User: What is the target, and where does the binder sit?

Expert: The target is a PqqD family protein from Gloeobacterales. The binder, a nanobody, is modelled at a site where a strand runs beside a largely hydrophobic surface formed by helices.

User: Here is the target: MNPAQANSTHPQARSDVLGEFLADGSAVLFDPLTSVAHELNPTAALVWDWCDGEHSADQIVAAVEECFGTGGQDCRRDVYYFLAYLEGLGLLARAGEQHP

And the starting nanobody: QVQLQESGGGLVQPGGSLRLSCAASGSIISTADNGWYRQDPGKGRELVALILSDGRIDYAGSVKGRFTISRDNAKNTVYLEMSSLKPEDTAVYYCNAEVPVTPLFAIRFWGQGTQVTVSS

This is the structural model for those sequences.
């Protein structure tokens, strides 16, 4: 159980991160605070797309399983790990933080 | 915070040599696939050289035998040594690092590029 459960209930991307989806399902993100561009593979791009504050981490897991067929992999563990990784990069808004 | 910074570009005569460096903030080079790409104005990025996390190396045919990619994990830096440079090697050179965060999810980090100009 994650002791900081408020931070991952409904993950939300920072609103100032610029993103563009490409034809192959990948995405390019630009973080204006660091001036770093990130390129996400298609599975990672789906996770990012669903970090809109409207979907729980478990709903994101289900979406990844449905879209990519993750047989034999622990998709739930990987999704939670990746969400924490995005948070560590500073790309996610804080859980429970509301914008005016 | 992950950042990649290229350096070592410049103006050189045909037949000359340059060494490009790509320094990463953080210790991501040792676990990443690292590449050098180049781009002409108005065109897509072309792979030049790749060094995988397991050490396998691949080169574009147009540079094989002239360019050498290497990695120094202690310095968190990837290098491209370019020799026998030709005018057609003129381009902006970008490094990247592709980090396999999990088996399902990967992020590729790009540098901002360094200009190489080969002019007679």
């Amino acid at each position: 159980m994650n002791p900081a459960q408020a931070n991952s209930t409904h993950p939300q991307a920072r609103s100032d991160v610029l993103g563009e989806f490409l034809a192959d399902g990948s995405a390019v993100l630009f973080d204006p605070l660091t001036s770093v561009a990130h390129e996400l593979n298609p599975t990672a791009a789906l996770v990012w797309d669903w970090c809109d504050g409207e979907h729980s981490a478990d709903q994101i897991v289900a979406a990844v399983e449905e879209c990519f067929g993750t047989g034999g992999q622990d998709c739930r563990r990987d999704v939670y790990y990746f969400l924490a990784y995005l948070e560590g990069l500073g790309l996610l808004a804080r859980a429970g933080e509301q914008h005016p | 915070q992950v950042q990649l910074q290229e350096s070592g570009g410049g103006l050189v005569q045909p037949g000359g040599s340059l060494r490009l460096s790509c320094a990463a903030s953080g210790s991501i080079i040792s676990t990443a696939d690292n590449g050098w790409y180049r781009q002409d104005p108005g065109k897509g990025r072309e792979l030049v050289a790749l060094i995988l996390s397991d050490g396998r190396i691949d080169y574009a045919g147009s540079v094989k035998g002239r360019f050498t990619i290497s990695r120094d994990n202690a310095k968190n830096t990837v290098y491209l040594e370019m020799s026998s440079l030709k005018p057609e090697d003129t381009a902006v050179y970008y490094c990247n690092a592709e980090v396999p965060v999990t088996p399902l999810f990967a992020i590729r980090f790009w540098g901002q590029g360094t200009q190489v100009t080969v002019s007679s």

How should I read your answers?

Expert: Every structure and binding outcome here is computed, not measured. Mutations are always in the binder, and numbering is sequential along each chain rather than following an antibody scheme.

User: The first mutant combines P103A, F105Y, I107V and R108Q in CDR3. Pro103 grazes target Gln73 and Asp78, while Phe105 sits in a pocket of target Thr43, Ala44, Val47, Val64, Asp78, Val79 and Phe82. Ile107 touches target Leu40, Phe82 and Tyr85, and Arg108 forms a salt bridge with target Glu39. Is binding preserved, improved or reduced?

Expert: Greatly reduced, the predictions say, with no reliable placement of the binder. Tyrosine's hydroxyl may suit the mostly nonpolar pocket poorly, but the four effects cannot be separated.

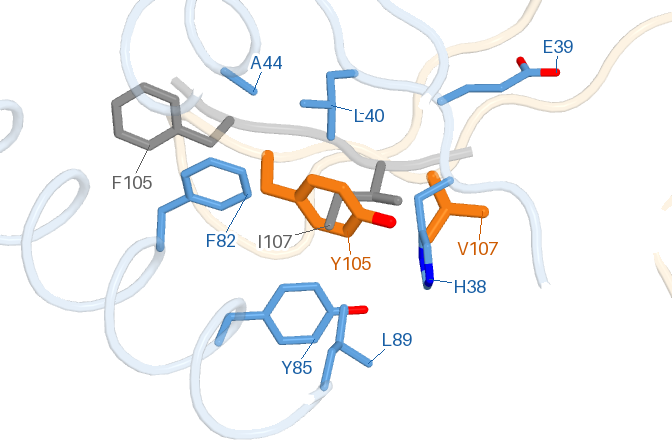
F105Y and I107V, with old side chains gray, new ones orange, and target residues including Leu40, Ala44 and Phe82 blue. Here and below, any dashes link polar atoms that lie close in one sampled model; some don't hold up in repeat predictions, and the text doesn't count them.

User: Will the target be bound less tightly after F105L and I107M, which replace two residues touching target Phe82?

Expert: Yes, far less tightly than by the starting design, as modelled. No convincing complex emerges, suggesting that hydrophobicity alone is insufficient at one or both positions.

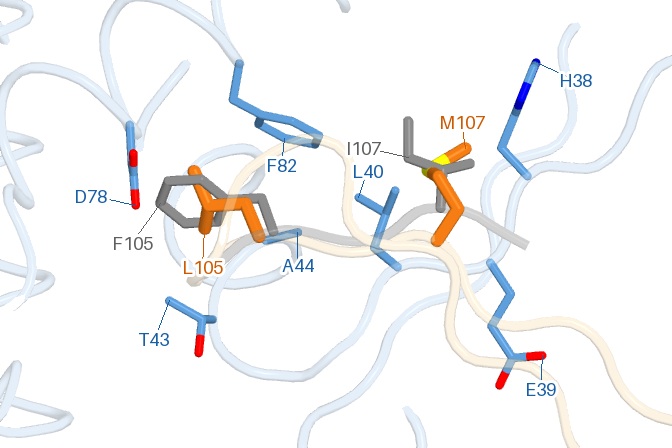
F105L and I107M near target Leu40, Thr43 and Phe82.

User: Binder Thr102 hydrogen-bonds to target Asp78 and rests against Tyr81. Does T102M impair binding?

Expert: Yes, predicted binding is severely impaired, and the binder's position becomes uncertain. Methionine is longer and has no hydroxyl, so this spot probably prefers a small polar residue.

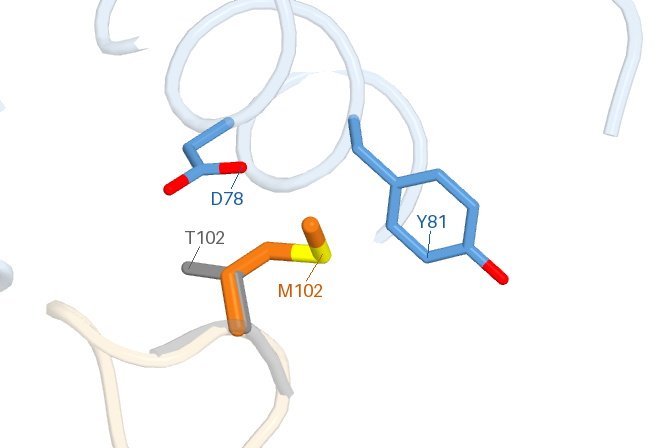
T102M beside target Asp78 and Tyr81.

User: Binder Ala106 bonds through its backbone to target Asn41, and Arg108 pairs with target Glu39. Tell me whether A106S with R108H leaves binding better or worse.

Expert: Worse than the start, by prediction. The backbone bonds survive and Ser106 adds a hydrogen bond to target Asn41, but His108 lacks the salt bridge. That loss may outweigh the gain, though neither mutation is tested alone.

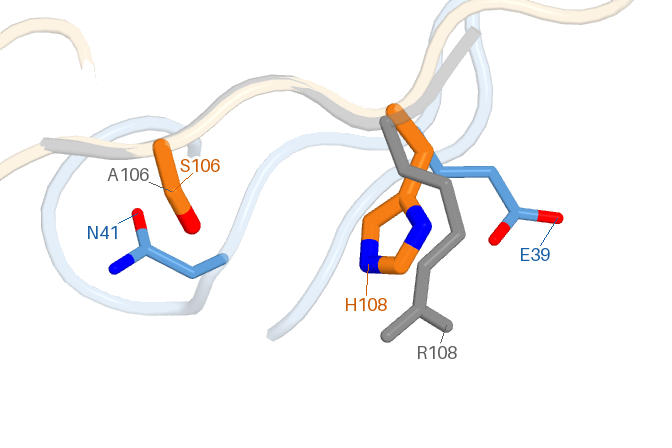
A106S and R108H with target Glu39 and Asn41.

User: Thr31, in CDR1, has no lasting target contact. Is binding preserved, improved or reduced following T31N?

Expert: Improved, according to the predictions. Asn31 makes no lasting contact either, so the interface does not explain the gain. This mutant becomes the best design so far, and T31N is carried forward.

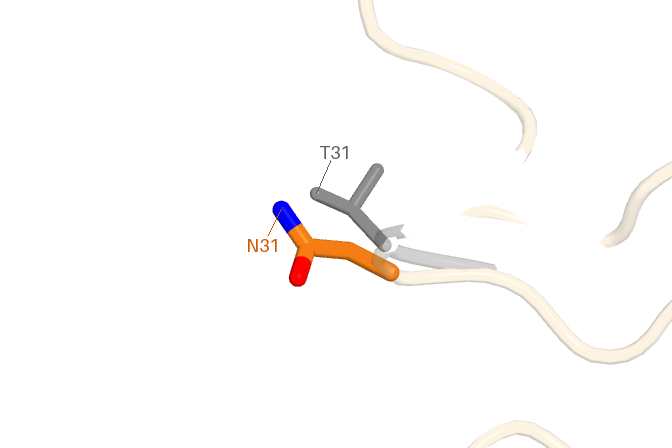
T31N, with no target residue close enough to draw.

User: In that design, Val101 lies against target Tyr81, Phe82 and Tyr85, and Phe105 fills its pocket. Will the target be bound less tightly after V101A and F105Y?

Expert: Yes, much weaker binding is expected, with no dependable pose. Alanine may cover the aromatic patch too thinly, tyrosine may bury its hydroxyl unfavorably, or both.

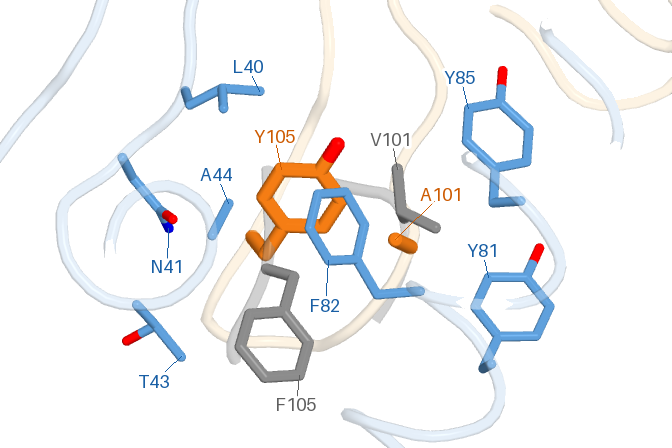
F105Y and V101A near target Ala44, Tyr81, Phe82 and Tyr85.

User: Ser30, in CDR1, makes no consistent target contact. Does S30R impair binding?

Expert: Yes, computed binding falls below that of the best design so far. Arg30 gains no stable partner, so the contacts leave the cause open.

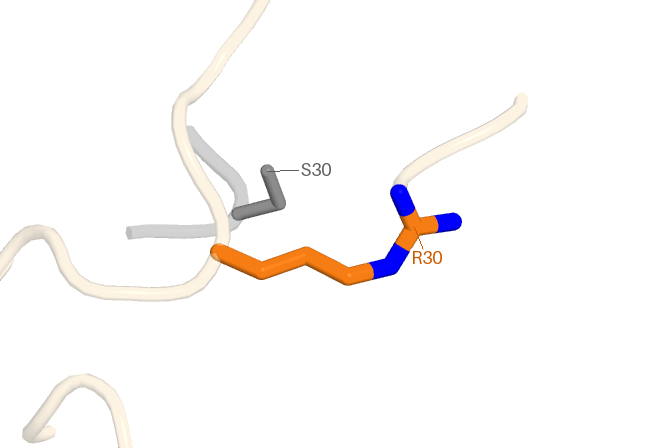
S30R, with no target residue near enough to show.

User: Next come P103G, L104F, F105P and I107L. Pro103 skims target Asp78. Leu104 makes backbone hydrogen bonds to target Asn41 and Thr43 and touches Thr70, Cys75 and Asp78. Phe105 and Ile107 both meet target Phe82. Is binding better or worse?

Expert: Far worse in the predictions, which cannot place the binder with confidence. Proline could leave the pocket mostly empty and glycine could loosen the loop, but no single cause is isolated.

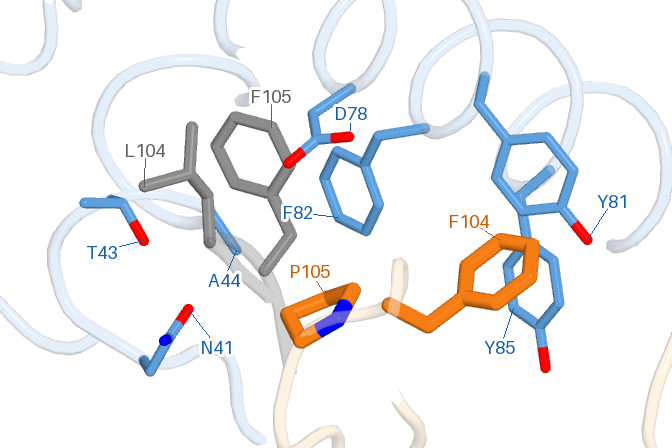
F105P and L104F laid onto the earlier design's pose, near target Asn41, Thr43, Asp78 and Phe82.

User: V101Y, L104D, F105K and R108N replace residues touching the target's aromatic patch, Asp78, pocket and Glu39, respectively. Is binding preserved, improved or reduced?

Expert: Sharply reduced, as computed, with no trustworthy arrangement of the pair. Burying lysine among nonpolar residues and placing aspartate near target Asp78 are both plausible costs.

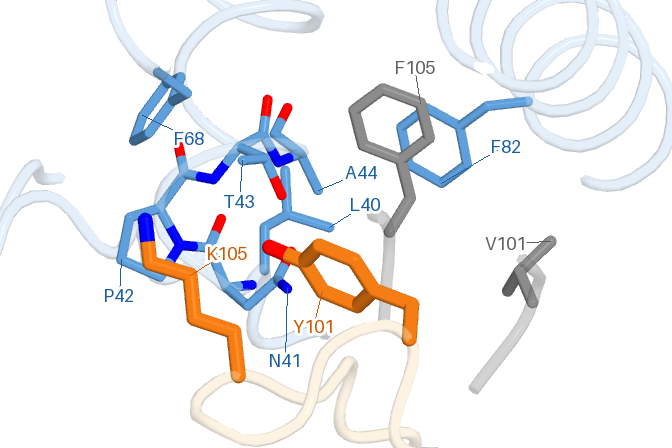
F105K and V101Y overlaid on the earlier design's pose, with target Leu40, Thr43, Ala44 and Phe82.

User: Binder Phe105 occupies the pocket, and Ala106 lies against target Asn41. Will the target be bound less tightly after F105G and A106Y?

Expert: Yes, far less tightly by prediction, and no clear pose results. Glycine removes the pocket-filling ring, a likely cause, although tyrosine's bulk may contribute.

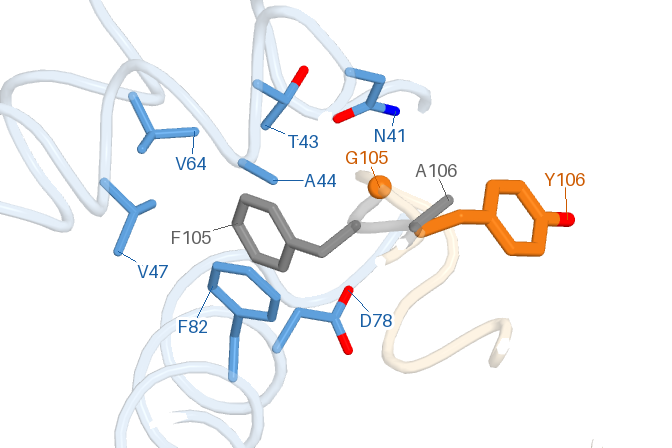
F105G and A106Y with target Asn41, Val47, Val64 and Phe82.

User: Binder Phe109 touches target His38, Tyr85 and Leu89. Does F109M impair binding?

Expert: No, predicted binding is left about intact. Met109 meets target Val36, His38 and Leu89, apparently an adequate nonpolar substitute. Elsewhere, binder Gln112 reaches target Ser35, Thr102 loses its hydrogen bond to target Asp78, and Ala106 loses its packing against target Asn41. The mutation is not kept.

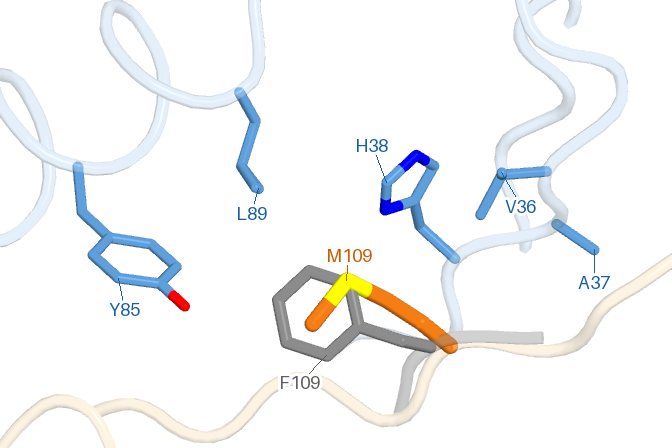
F109M among target Val36, His38, Tyr85 and Leu89.

User: Tell me whether A106V with F109Y, replacing the alanine at target Asn41 and the phenylalanine at target His38, leaves binding better or worse.

Expert: Better, as modelled. Val106 keeps alanine's contacts, while Tyr109 touches target Val36 and His38 and hydrogen-bonds to the latter. Binder Trp110 loses its packing against target Glu39. The new bond may help, as may valine's preference for an extended backbone, but the credit cannot be divided. Both join T31N in the best design so far.

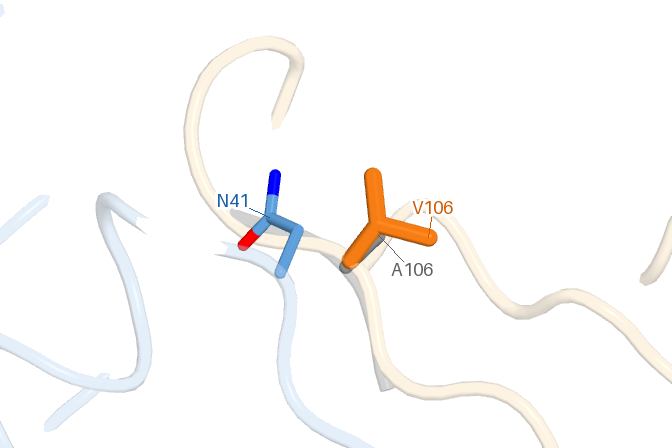
A106V beside target Asn41.

User: Y109R replaces that tyrosine at target Val36 and His38. Is binding preserved, improved or reduced?

Expert: Greatly reduced in the predictions. Arg109 touches target Val36, His38 and Leu89 and hydrogen-bonds to Tyr85 instead of His38. Binder Trp110 and Gln112 gain contacts with target Ala37 and Ser35, respectively, while Ile107 loses target His38. Since phenylalanine, methionine and tyrosine all fare better, a positive charge probably suits this patch poorly.

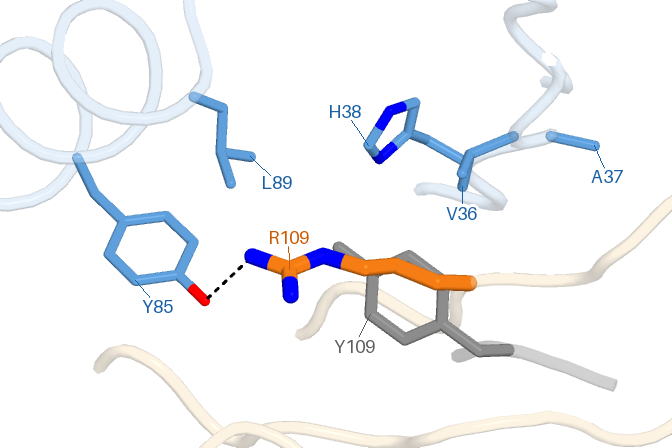
Y109R with target Val36, His38, Tyr85 and Leu89.

User: In the best design so far, Leu104's steady contacts are backbone bonds to target Asn41 and Thr43. Will the target be bound less tightly after L104F alone?

Expert: No, about equally tightly, as computed. Phe104 keeps both bonds and touches target Asp78, while binder Gln1 leaves target Thr34 and Thr102 loses its bond to target Asp78. The backbone may matter more here than the choice of hydrophobic side chain. Leucine stays.

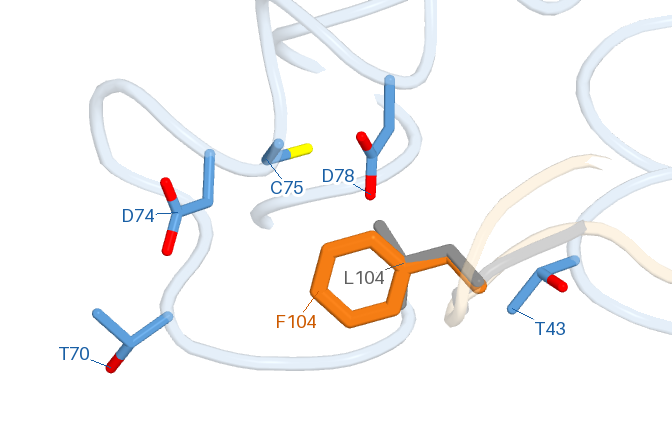
L104F near target Thr43, Thr70 and Asp78.

User: Consider I29F, E98D, P100F and I107V. Of the old residues, only Ile107 consistently touches the target, at His38, Leu40, Phe82 and Tyr85. Does this set impair binding?

Expert: No, it improves predicted binding. Val107 keeps those contacts except target Tyr85, which now hydrogen-bonds to binder Tyr109. The smaller valine may make room for that bond. The other three still lack steady contacts but could reshape the loops, so none can be singled out. All four are carried forward.

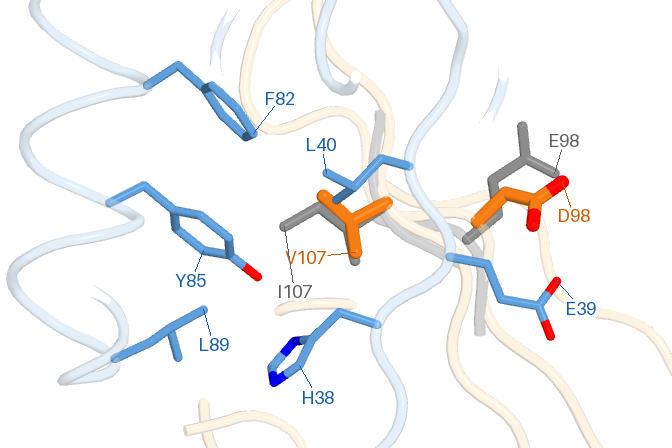
I107V and E98D, with target His38, Leu40, Phe82 and Tyr85.

User: Now take T102I, P103I, V107P and R108E. Thr102 bonds to target Asp78, which Pro103 brushes. Val107 touches target His38, Leu40 and Phe82, and Arg108 pairs backbone to backbone with target Glu39. Is binding better or worse?

Expert: Far worse than the best design so far, by prediction, with no reliable complex. Proline may distort the paired backbone, glutamate may repel target Glu39, and isoleucine lacks threonine's hydroxyl. Any of these could contribute.

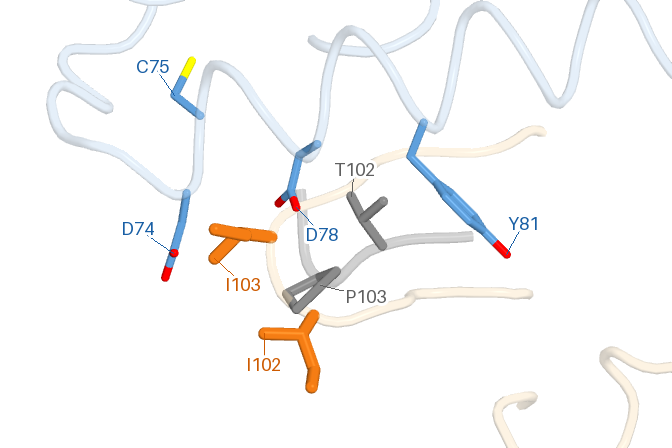
T102I and P103I laid onto the earlier design's pose, near target Asp78 and Tyr81.

User: Leu52 and Arg56, in CDR2, have no regular target contact. Val106 bonds through its backbone to target Asn41, and Tyr109 hydrogen-bonds to target His38 and Tyr85. Is binding preserved, improved or reduced following L52K, R56S, V106P and Y109F?

Expert: Predicted binding is greatly reduced, and the pose is unresolved. Proline has no backbone NH to donate, making V106P a reasonable suspect, especially as earlier designs tolerate Phe109. The other mutations may still play a part.

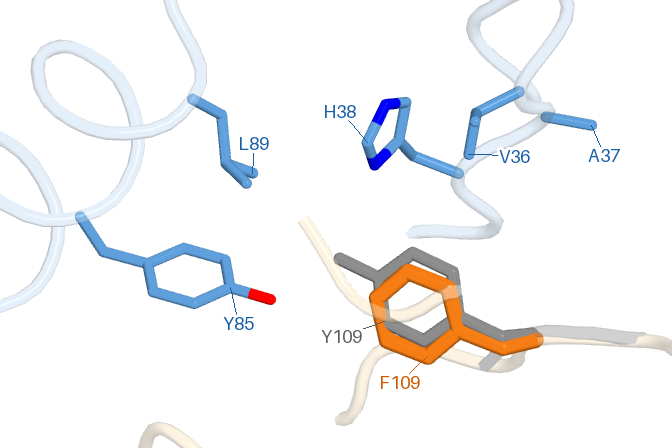
Y109F overlaid on the earlier design's pose, with target Val36, His38 and Tyr85.

User: Which design is best overall?

Expert: The one carrying I29F, T31N, E98D, P100F, A106V, I107V and F109Y. It is predicted to bind far better than the start, with a confidently modelled interface.

Its sequence is: QVQLQESGGGLVQPGGSLRLSCAASGSIFSNADNGWYRQDPGKGRELVALILSDGRIDYAGSVKGRFTISRDNAKNTVYLEMSSLKPEDTAVYYCNADVFVTPLFVVRYWGQGTQVTVSS

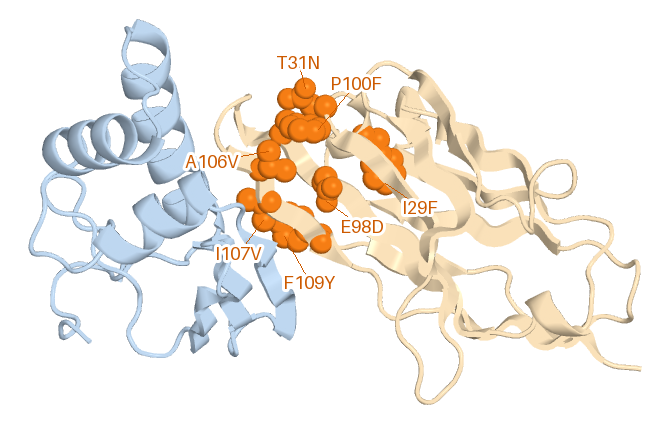
The final complex, with the target pale blue, the binder pale orange, and side chains that differ from the start as orange spheres.

User: What does this target want from a binder?

Expert: The predictions favor a CDR3 that pairs its backbone with target Asn41 and Glu39, through binder positions 106 and 108, and sets Phe105 into the pocket among the helices. Every mutant replacing that phenylalanine fares far worse, though each carries other mutations too.

Around it, they favor valine at 101 against the target's aromatic patch, a small polar threonine at 102, leucine or phenylalanine at 104, and compact nonpolar residues at 106 and 107. Arginine is favored at 108, although its salt bridge is absent from the final model. Position 109 suits a large uncharged residue, with tyrosine adding hydrogen bonds to target His38 and Tyr85.

They disfavor methionine at 102 and arginine at 109 and, less certainly, charges at 104 or 105 and prolines from 105 to 107. Residues without steady contacts also matter, since T31N improves predicted binding while S30R reduces it.